# Substitutions in a nanobody against a rhodanese-like protein

The target was a rhodanese-like domain-containing protein from a Saprospiraceae bacterium.

Target sequence: MILSCKEQKTATAPDLQNAENAPAFNTDIDIPTAKNMIAQSPKIVLLDVRTPEEIALGKIGDAVEIDITSPDFNEKVAALDKSKEYIVYCAAGGRSAKAVHMMKELGFDKTYNLKAGYTGWAKAQ

Starting nanobody, numbered sequentially along the chain: QVQLVESGGGLVQAGGSLRLSCAASGSIISINDMGWYRQAPGKQRELVAAIYSDGDTQYADSVKGRFTLSRDNAKNTVYLQMNSLKPEDTAVYYCNVIDSGGYWGQGTQVTVSS

The predicted pose of the binder on its target:
Amino acid sequence: MILSCKEQKTATAPDLQNAENAPAFNTDIDIPTAKNMIAQSPKIVLLDVRTPEEIALGKIGDAVEIDITSPDFNEKVAALDKSKEYIVYCAAGGRSAKAVHMMKELGFDKTYNLKAGYTGWAKAQ
Amino acid sequence: QVQLVESGGGLVQAGGSLRLSCAASGSIISINDMGWYRQAPGKQRELVAAIYSDGDTQYADSVKGRFTLSRDNAKNTVYLQMNSLKPEDTAVYYCNVIDSGGYWGQGTQVTVSS
Repeated sequence: MILSCKEQKTATAPDLQNAENAPAFNTDIDIPTAKNMIAQSPKIVLLDVRTPEEIALGKIGDAVEIDITSPDFNEKVAALDKSKEYIVYCAAGGRSAKAVHMMKELGFDKTYNLKAGYTGWAKAQ
Repeated sequence: QVQLVESGGGLVQAGGSLRLSCAASGSIISINDMGWYRQAPGKQRELVAAIYSDGDTQYADSVKGRFTLSRDNAKNTVYLQMNSLKPEDTAVYYCNVIDSGGYWGQGTQVTVSS
């Protein structure tokens, strides 16, 4: 493992392939991008990784709810359909970035992290 | 060990106000997502207000416009200003780190009489 700031944790952004402006998989997206993706792709799955108490305050659409702090998180995520695209969010983007990393290790290749999280989403409504 | 100590509860008439405080040892409040929860007798504990490390807040619909959460990092304290209190706000109020894994203080009792 390389210990230093010299190792770039942000991947070099690849060229967007599906449309000239489509975001790369496994990257952060902003609220306007997420809204556009949801509007144009009804099959995209929203994944909320917050605690149940936070979700009780509101969630995005029909998001699937899998609490990243639950001991069964990996089991529940592994049961999801790996062929689908996921927008993963938490309150402010930190937990969901971790979730996207874990999902990639479980064989999910089509994930996006909603950087601003539910708090940003709720403000933009 | 981080300890969170709630204070400021009491008996108040409907329409009144209270200010709750949650004090922590160390810098835990400045670097974590913090929540105020409440539990009425016979009910599950519910999140009523959250302040995230980026400064964003969220509120339960039942308290929006009446409760205001703030953080004072210099005092390592979060506050919950509760205005226009209703009898249904009666509960023990707790503060905690949002994804803490489960320790809770004694809380502070808020009783709102009609």

Every structure and binding outcome described here was computed rather than measured.

## Variant 1

The first substitution was glycine 101 to lysine, at a CDR3 position with no steady target contact. Compared with the starting sequence, the variant showed a predicted gain in affinity and became the parent sequence. Lys101 made no steady contact in this model either, so the contacts did not explain the gain.

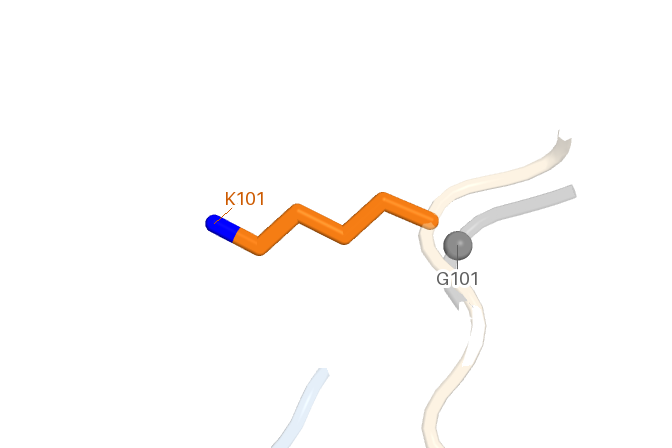
Glycine 101 to lysine, with no target residue close enough to draw; close-ups show old side chains in gray, new ones in orange and target residues in blue. Only one of the repeated predictions is pictured each time, with dashes for its possible hydrogen bonds; the description keeps to bonds found in a majority of the models.

## Variant 2

In CDR2, aspartate 56 to threonine replaced a residue that packed against and hydrogen-bonded to target Thr119 and formed a salt bridge with target Lys123. The variant roughly tied with the parent sequence on predicted affinity and was not kept. Thr56 retained only the packing. Meanwhile, the binder's Lys101 gained a salt bridge to target Asp67, plus a hydrogen bond and packing with Thr69, which may have offset the loss.

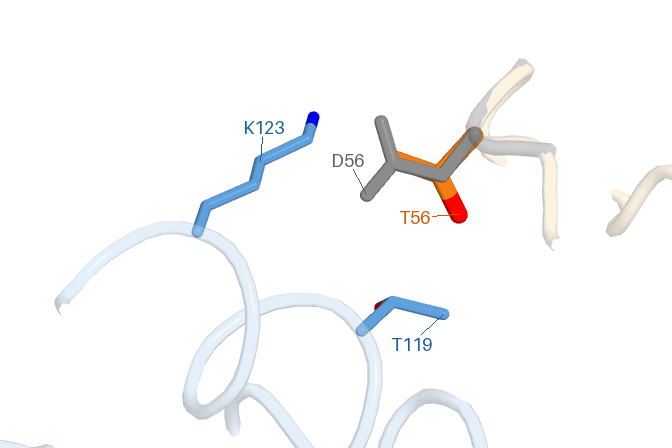
Aspartate 56 to threonine, with target Thr119 and Lys123.

## Variant 3

Isoleucine 98 to lysine changed a CDR3 residue that packed against target Glu54. Predicted affinity fell sharply, and no reliable pose emerged. A lysine might seem a natural partner for glutamate, but the site probably depended on isoleucine's compact, nonpolar shape.

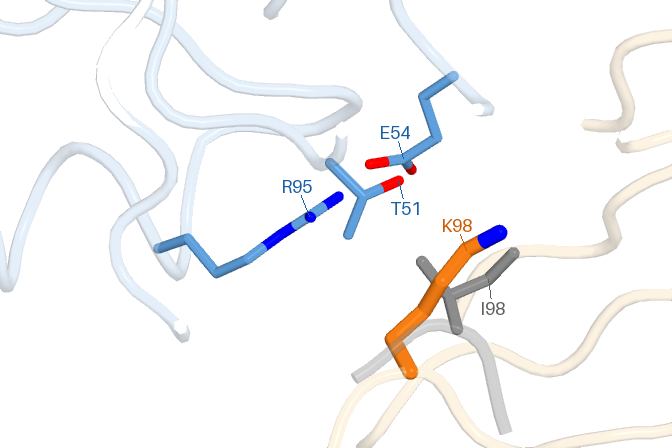
Isoleucine 98 to lysine, with target Thr51, Glu54 and Arg95.

## Variant 4

Aspartate 33 to tyrosine altered a CDR1 residue with no steady hold on the target. Modelled binding was severely impaired, and the nanobody could not be placed with confidence. No lost contact accounted for this, though the ring may have been too bulky near target Arg95.

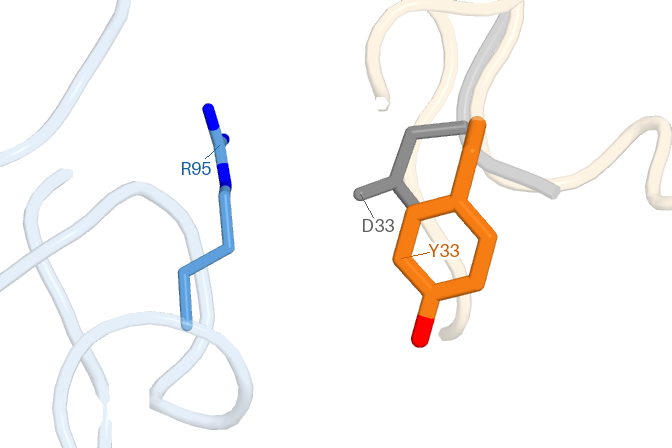
Aspartate 33 to tyrosine, overlaid on the parent's pose, with target Arg95.

## Variant 5

Glutamine 58 to leucine in CDR2 came with aspartate 99 to serine in CDR3. Gln58 had packed on target Tyr118 and Thr119, while Asp99 had touched target Thr69 and formed a salt bridge with Arg95. Predicted binding improved, and this variant became the parent sequence.

Leu58 kept the same partners, and Ser99 hydrogen-bonded to Arg95. Leucine may have offered the target's aromatic ring a better nonpolar surface, but neither substitution was tested alone, so the credit could not be assigned.

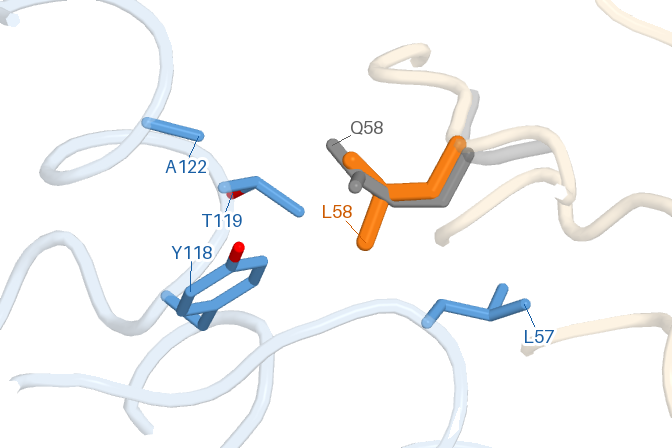
Glutamine 58 to leucine, with target Leu57, Tyr118, Thr119 and Ala122.

## Variant 6

Tyrosine 52 to proline removed a CDR2 side chain that hydrogen-bonded to target Glu54 and packed on Ala91 and Thr119. The computed result was a large loss of binding, with no dependable pose. Proline has neither the reach nor the hydroxyl of tyrosine, and probably could not replace those contacts.

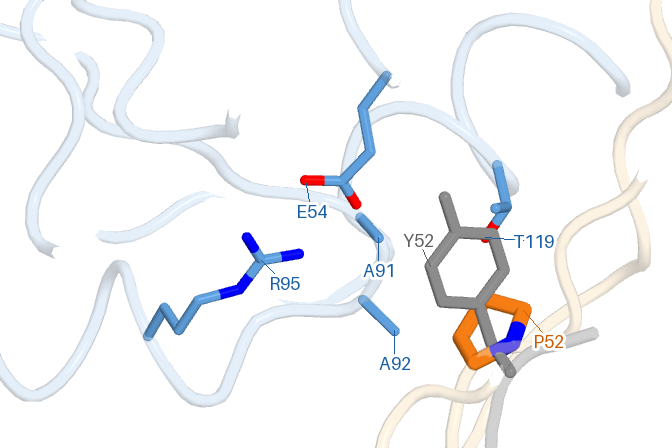
Tyrosine 52 to proline, with target Glu54, Ala91, Ala92, Arg95 and Thr119.

## Variant 7

Tyrosine 52 to phenylalanine kept the ring that lay against target Ala91 and Thr119 but deleted the hydroxyl. Compared with the parent sequence, the variant lost much of its predicted affinity and had no convincing pose. Since only one oxygen had gone, the hydrogen bond to target Glu54 was probably central to the interface.

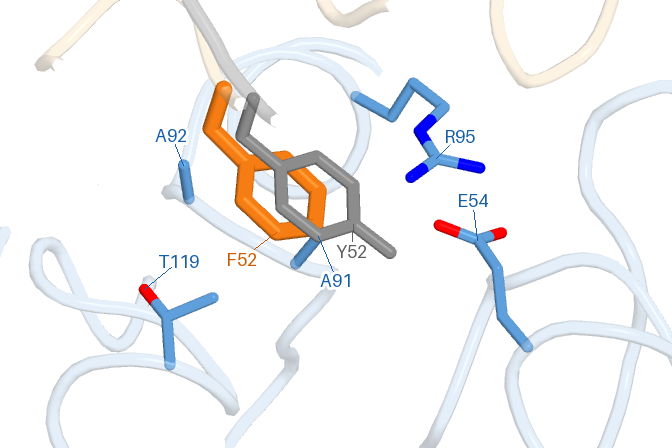
Tyrosine 52 to phenylalanine, with target Glu54, Ala91, Ala92, Arg95 and Thr119.

## Variant 8

Isoleucine 98 to glutamate put an acid where the binder had packed on target Glu54. The variant lost heavily to the parent sequence on predicted affinity, and its placement was uncertain. Repulsion may have contributed, but lysine had fared as poorly, so lost nonpolar packing was the simpler explanation.

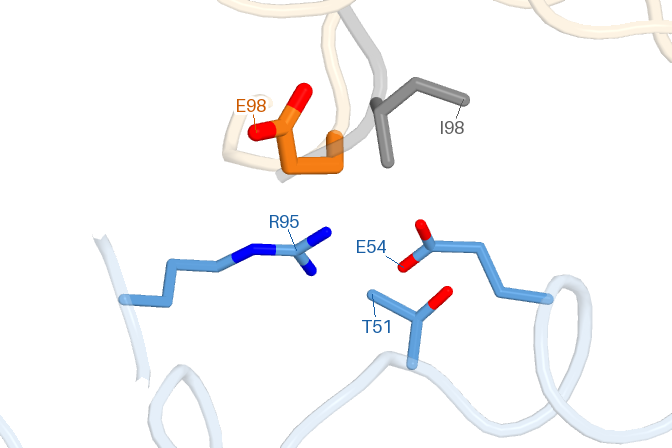
Isoleucine 98 to glutamate, overlaid on the parent's pose, with target Thr51, Glu54 and Arg95.

## Variant 9

Tyrosine 52 to glycine and isoleucine 98 to arginine together replaced two binder residues that met target Glu54, the tyrosine also touching Ala91 and Thr119. Expected affinity was greatly reduced, and no trustworthy complex resulted. Each position had already proved sensitive, so either substitution might have been enough.

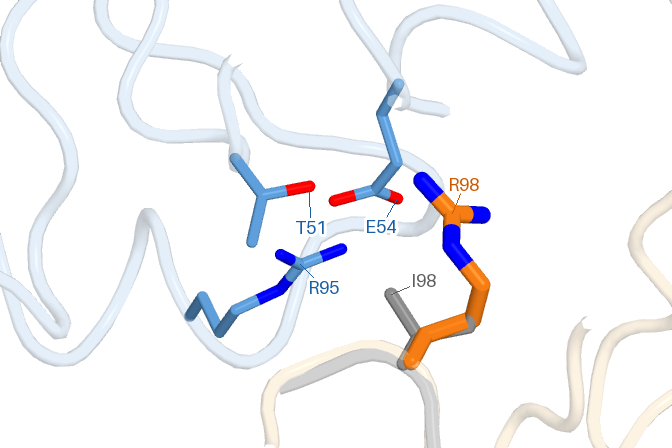
Isoleucine 98 to arginine, overlaid on the parent's pose, with target Thr51, Glu54 and Arg95.

## Variant 10

Leucine 58 to methionine was paired with tyrosine 59 to valine in CDR2. Leu58 had packed on target Tyr118 and Thr119, while Tyr59 only grazed target Leu57. Modelled binding was impaired, and the parent sequence stayed. Both new residues kept the same partners, leaving the cause unclear. Methionine's flexibility, or the loss of a ring supporting the loop, could have been responsible.

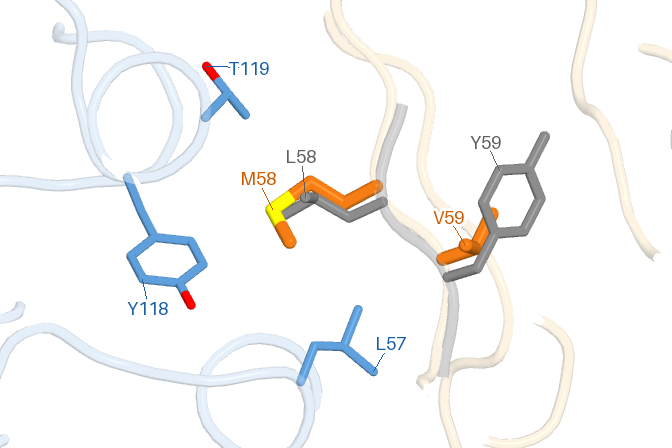
Leucine 58 to methionine and tyrosine 59 to valine, with target Leu57, Tyr118 and Thr119.

## Variant 11

Aspartate 54 to asparagine neutralized a binder CDR2 residue that lightly touched target Ala92 and Thr119. Predicted binding improved, and the substitution joined the parent sequence. Asn54 merely brushed Ala92, so no new contact explained the gain. An amide may have been cheaper than a carboxylate to shield partly from water.

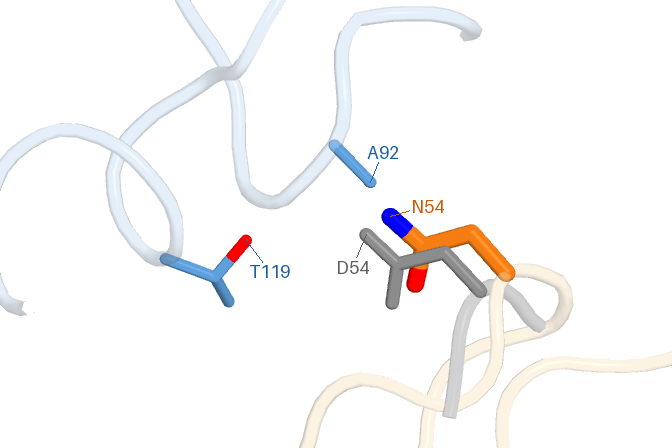
Aspartate 54 to asparagine, with target Ala92 and Thr119.

## Variant 12

Isoleucine 31 to serine in CDR1 accompanied aspartate 56 to serine. Ile31 had no steady target contact, whereas Asp56 engaged target Thr119 and Lys123. The computed result was near parity with the parent sequence, which was retained. Ser31 also stayed out of contact, and Ser56 kept the hydrogen bond and packing with Thr119. The lost salt bridge to Lys123 apparently mattered little.

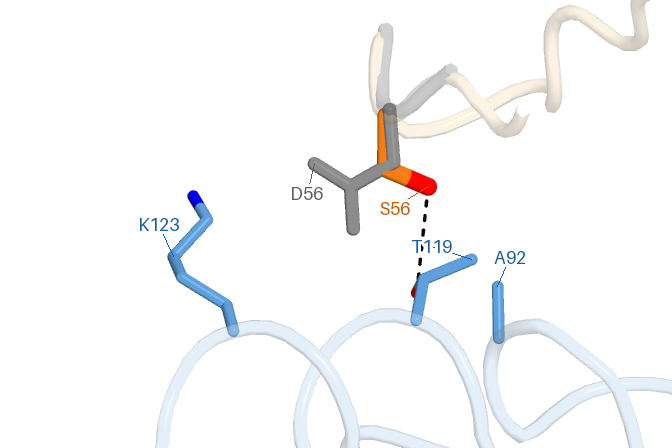
Aspartate 56 to serine, with target Ala92, Thr119 and Lys123.

## Variant 13

Aspartate 56 to serine, again replacing the partner of target Thr119 and Lys123, was combined with serine 100 to asparagine at a CDR3 position without steady contacts. The variant showed essentially no change in predicted affinity and was set aside. Ser56 again held Thr119 without the salt bridge, and Asn100 found no lasting partner. A small polar residue seemed sufficient at position 56.

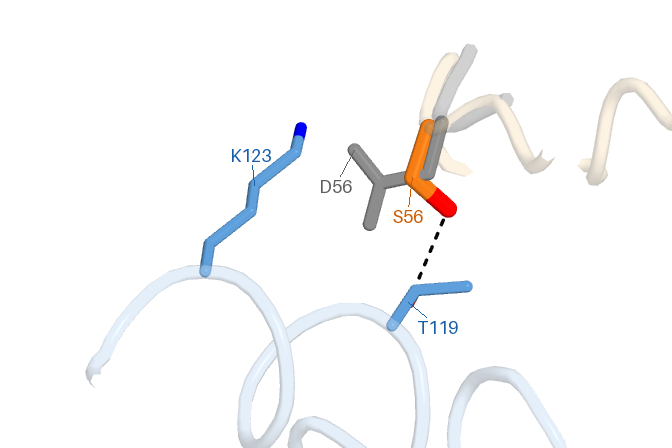
Aspartate 56 to serine, with target Thr119 and Lys123.

## Variant 14

Tyrosine 52 to arginine replaced the binder residue that hydrogen-bonded to target Glu54 and packed on Glu54, Ala91 and Thr119. The variant fell far behind the parent sequence on predicted affinity and yielded no credible pose. Arginine can pair with glutamate, but the site seemed to need a hydroxyl positioned by a rigid ring.

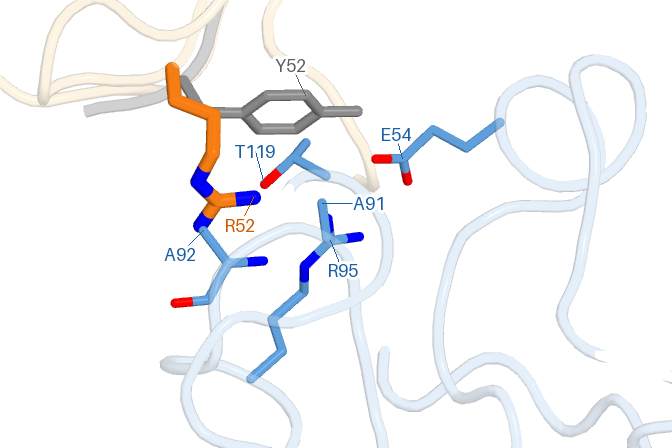
Tyrosine 52 to arginine, overlaid on the parent's pose, with target Glu54, Ala91, Ala92, Arg95 and Thr119.

## Variant 15

Isoleucine 98 to tyrosine came with serine 99 to glycine. Ile98 had packed on target Glu54, and Ser99, in the current parent, only skimmed target Thr51, Thr69 and Arg95. Predicted affinity dropped steeply. Tyr98 packed on both Glu54 and Arg95, while Gly99 just brushed Thr69. The ring may have fitted poorly despite its extra partner, or glycine may have loosened CDR3.

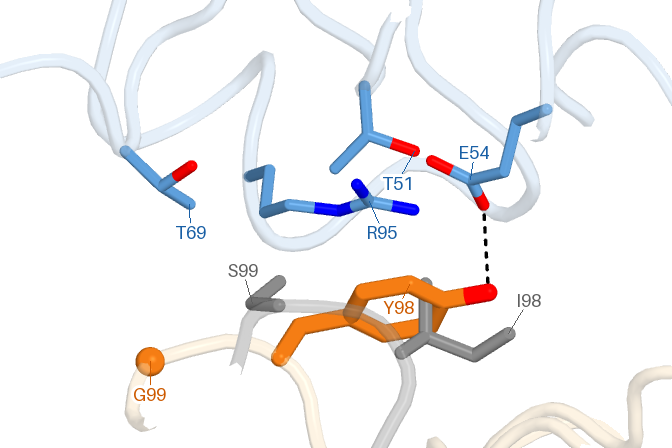
Isoleucine 98 to tyrosine and serine 99 to glycine, with target Thr51, Glu54, Thr69 and Arg95.

## Variant 16

Serine 100 to asparagine was made alone, at a binder position lacking steady target contact. Modelled binding was essentially unaltered, and the parent sequence stood. Asn100 likewise engaged nothing consistently. This suggested that both substitutions in variant 13 had been close to neutral.

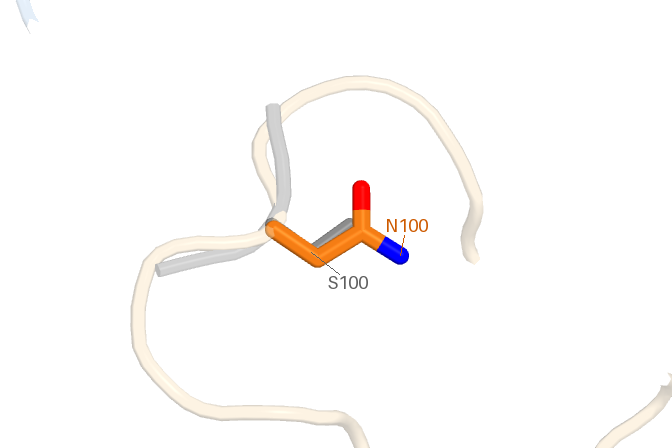
Serine 100 to asparagine, with no target residue close enough to draw.

## What the predictions favored

The best design was variant 11, carrying Asn54, Leu58, Ser99 and Lys101. It had a confidently modelled interface and far better predicted binding than the starting nanobody.

Final sequence: QVQLVESGGGLVQAGGSLRLSCAASGSIISINDMGWYRQAPGKQRELVAAIYSNGDTLYADSVKGRFTLSRDNAKNTVYLQMNSLKPEDTAVYYCNVISSKGYWGQGTQVTVSS

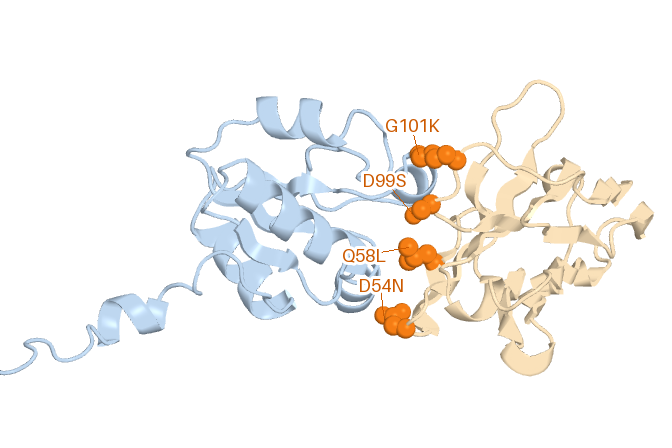
The final complex, with the target in pale blue, the binder in pale orange and side chains that differ from the start as orange spheres.

The predictions favored an interface built around the target's helical Glu54. The binder's Tyr52 supplied both a hydrogen bond and an aromatic ring there, and Ile98 added compact nonpolar packing. Framework Tyr37 and Leu47, never varied, covered target Glu53, with Leu47 also reaching Glu54 and Leu57.

Around that core, the models favored leucine at binder position 58, against target Leu57 and Tyr118, in combination with serine at 99. They also preferred a neutral amide at 54 and lysine at 101, which in the final model paired with target Asp67 and packed on Thr69. Position 56 accepted aspartate, serine or threonine beside target Thr119, and its salt bridge appeared dispensable.

The changes to avoid, by these predictions, were replacing the binder's Tyr52, even with phenylalanine, putting a charge at 98, and placing tyrosine at 33. Methionine 58 with valine 59, and tyrosine 98 with glycine 99, were also disfavored as pairs.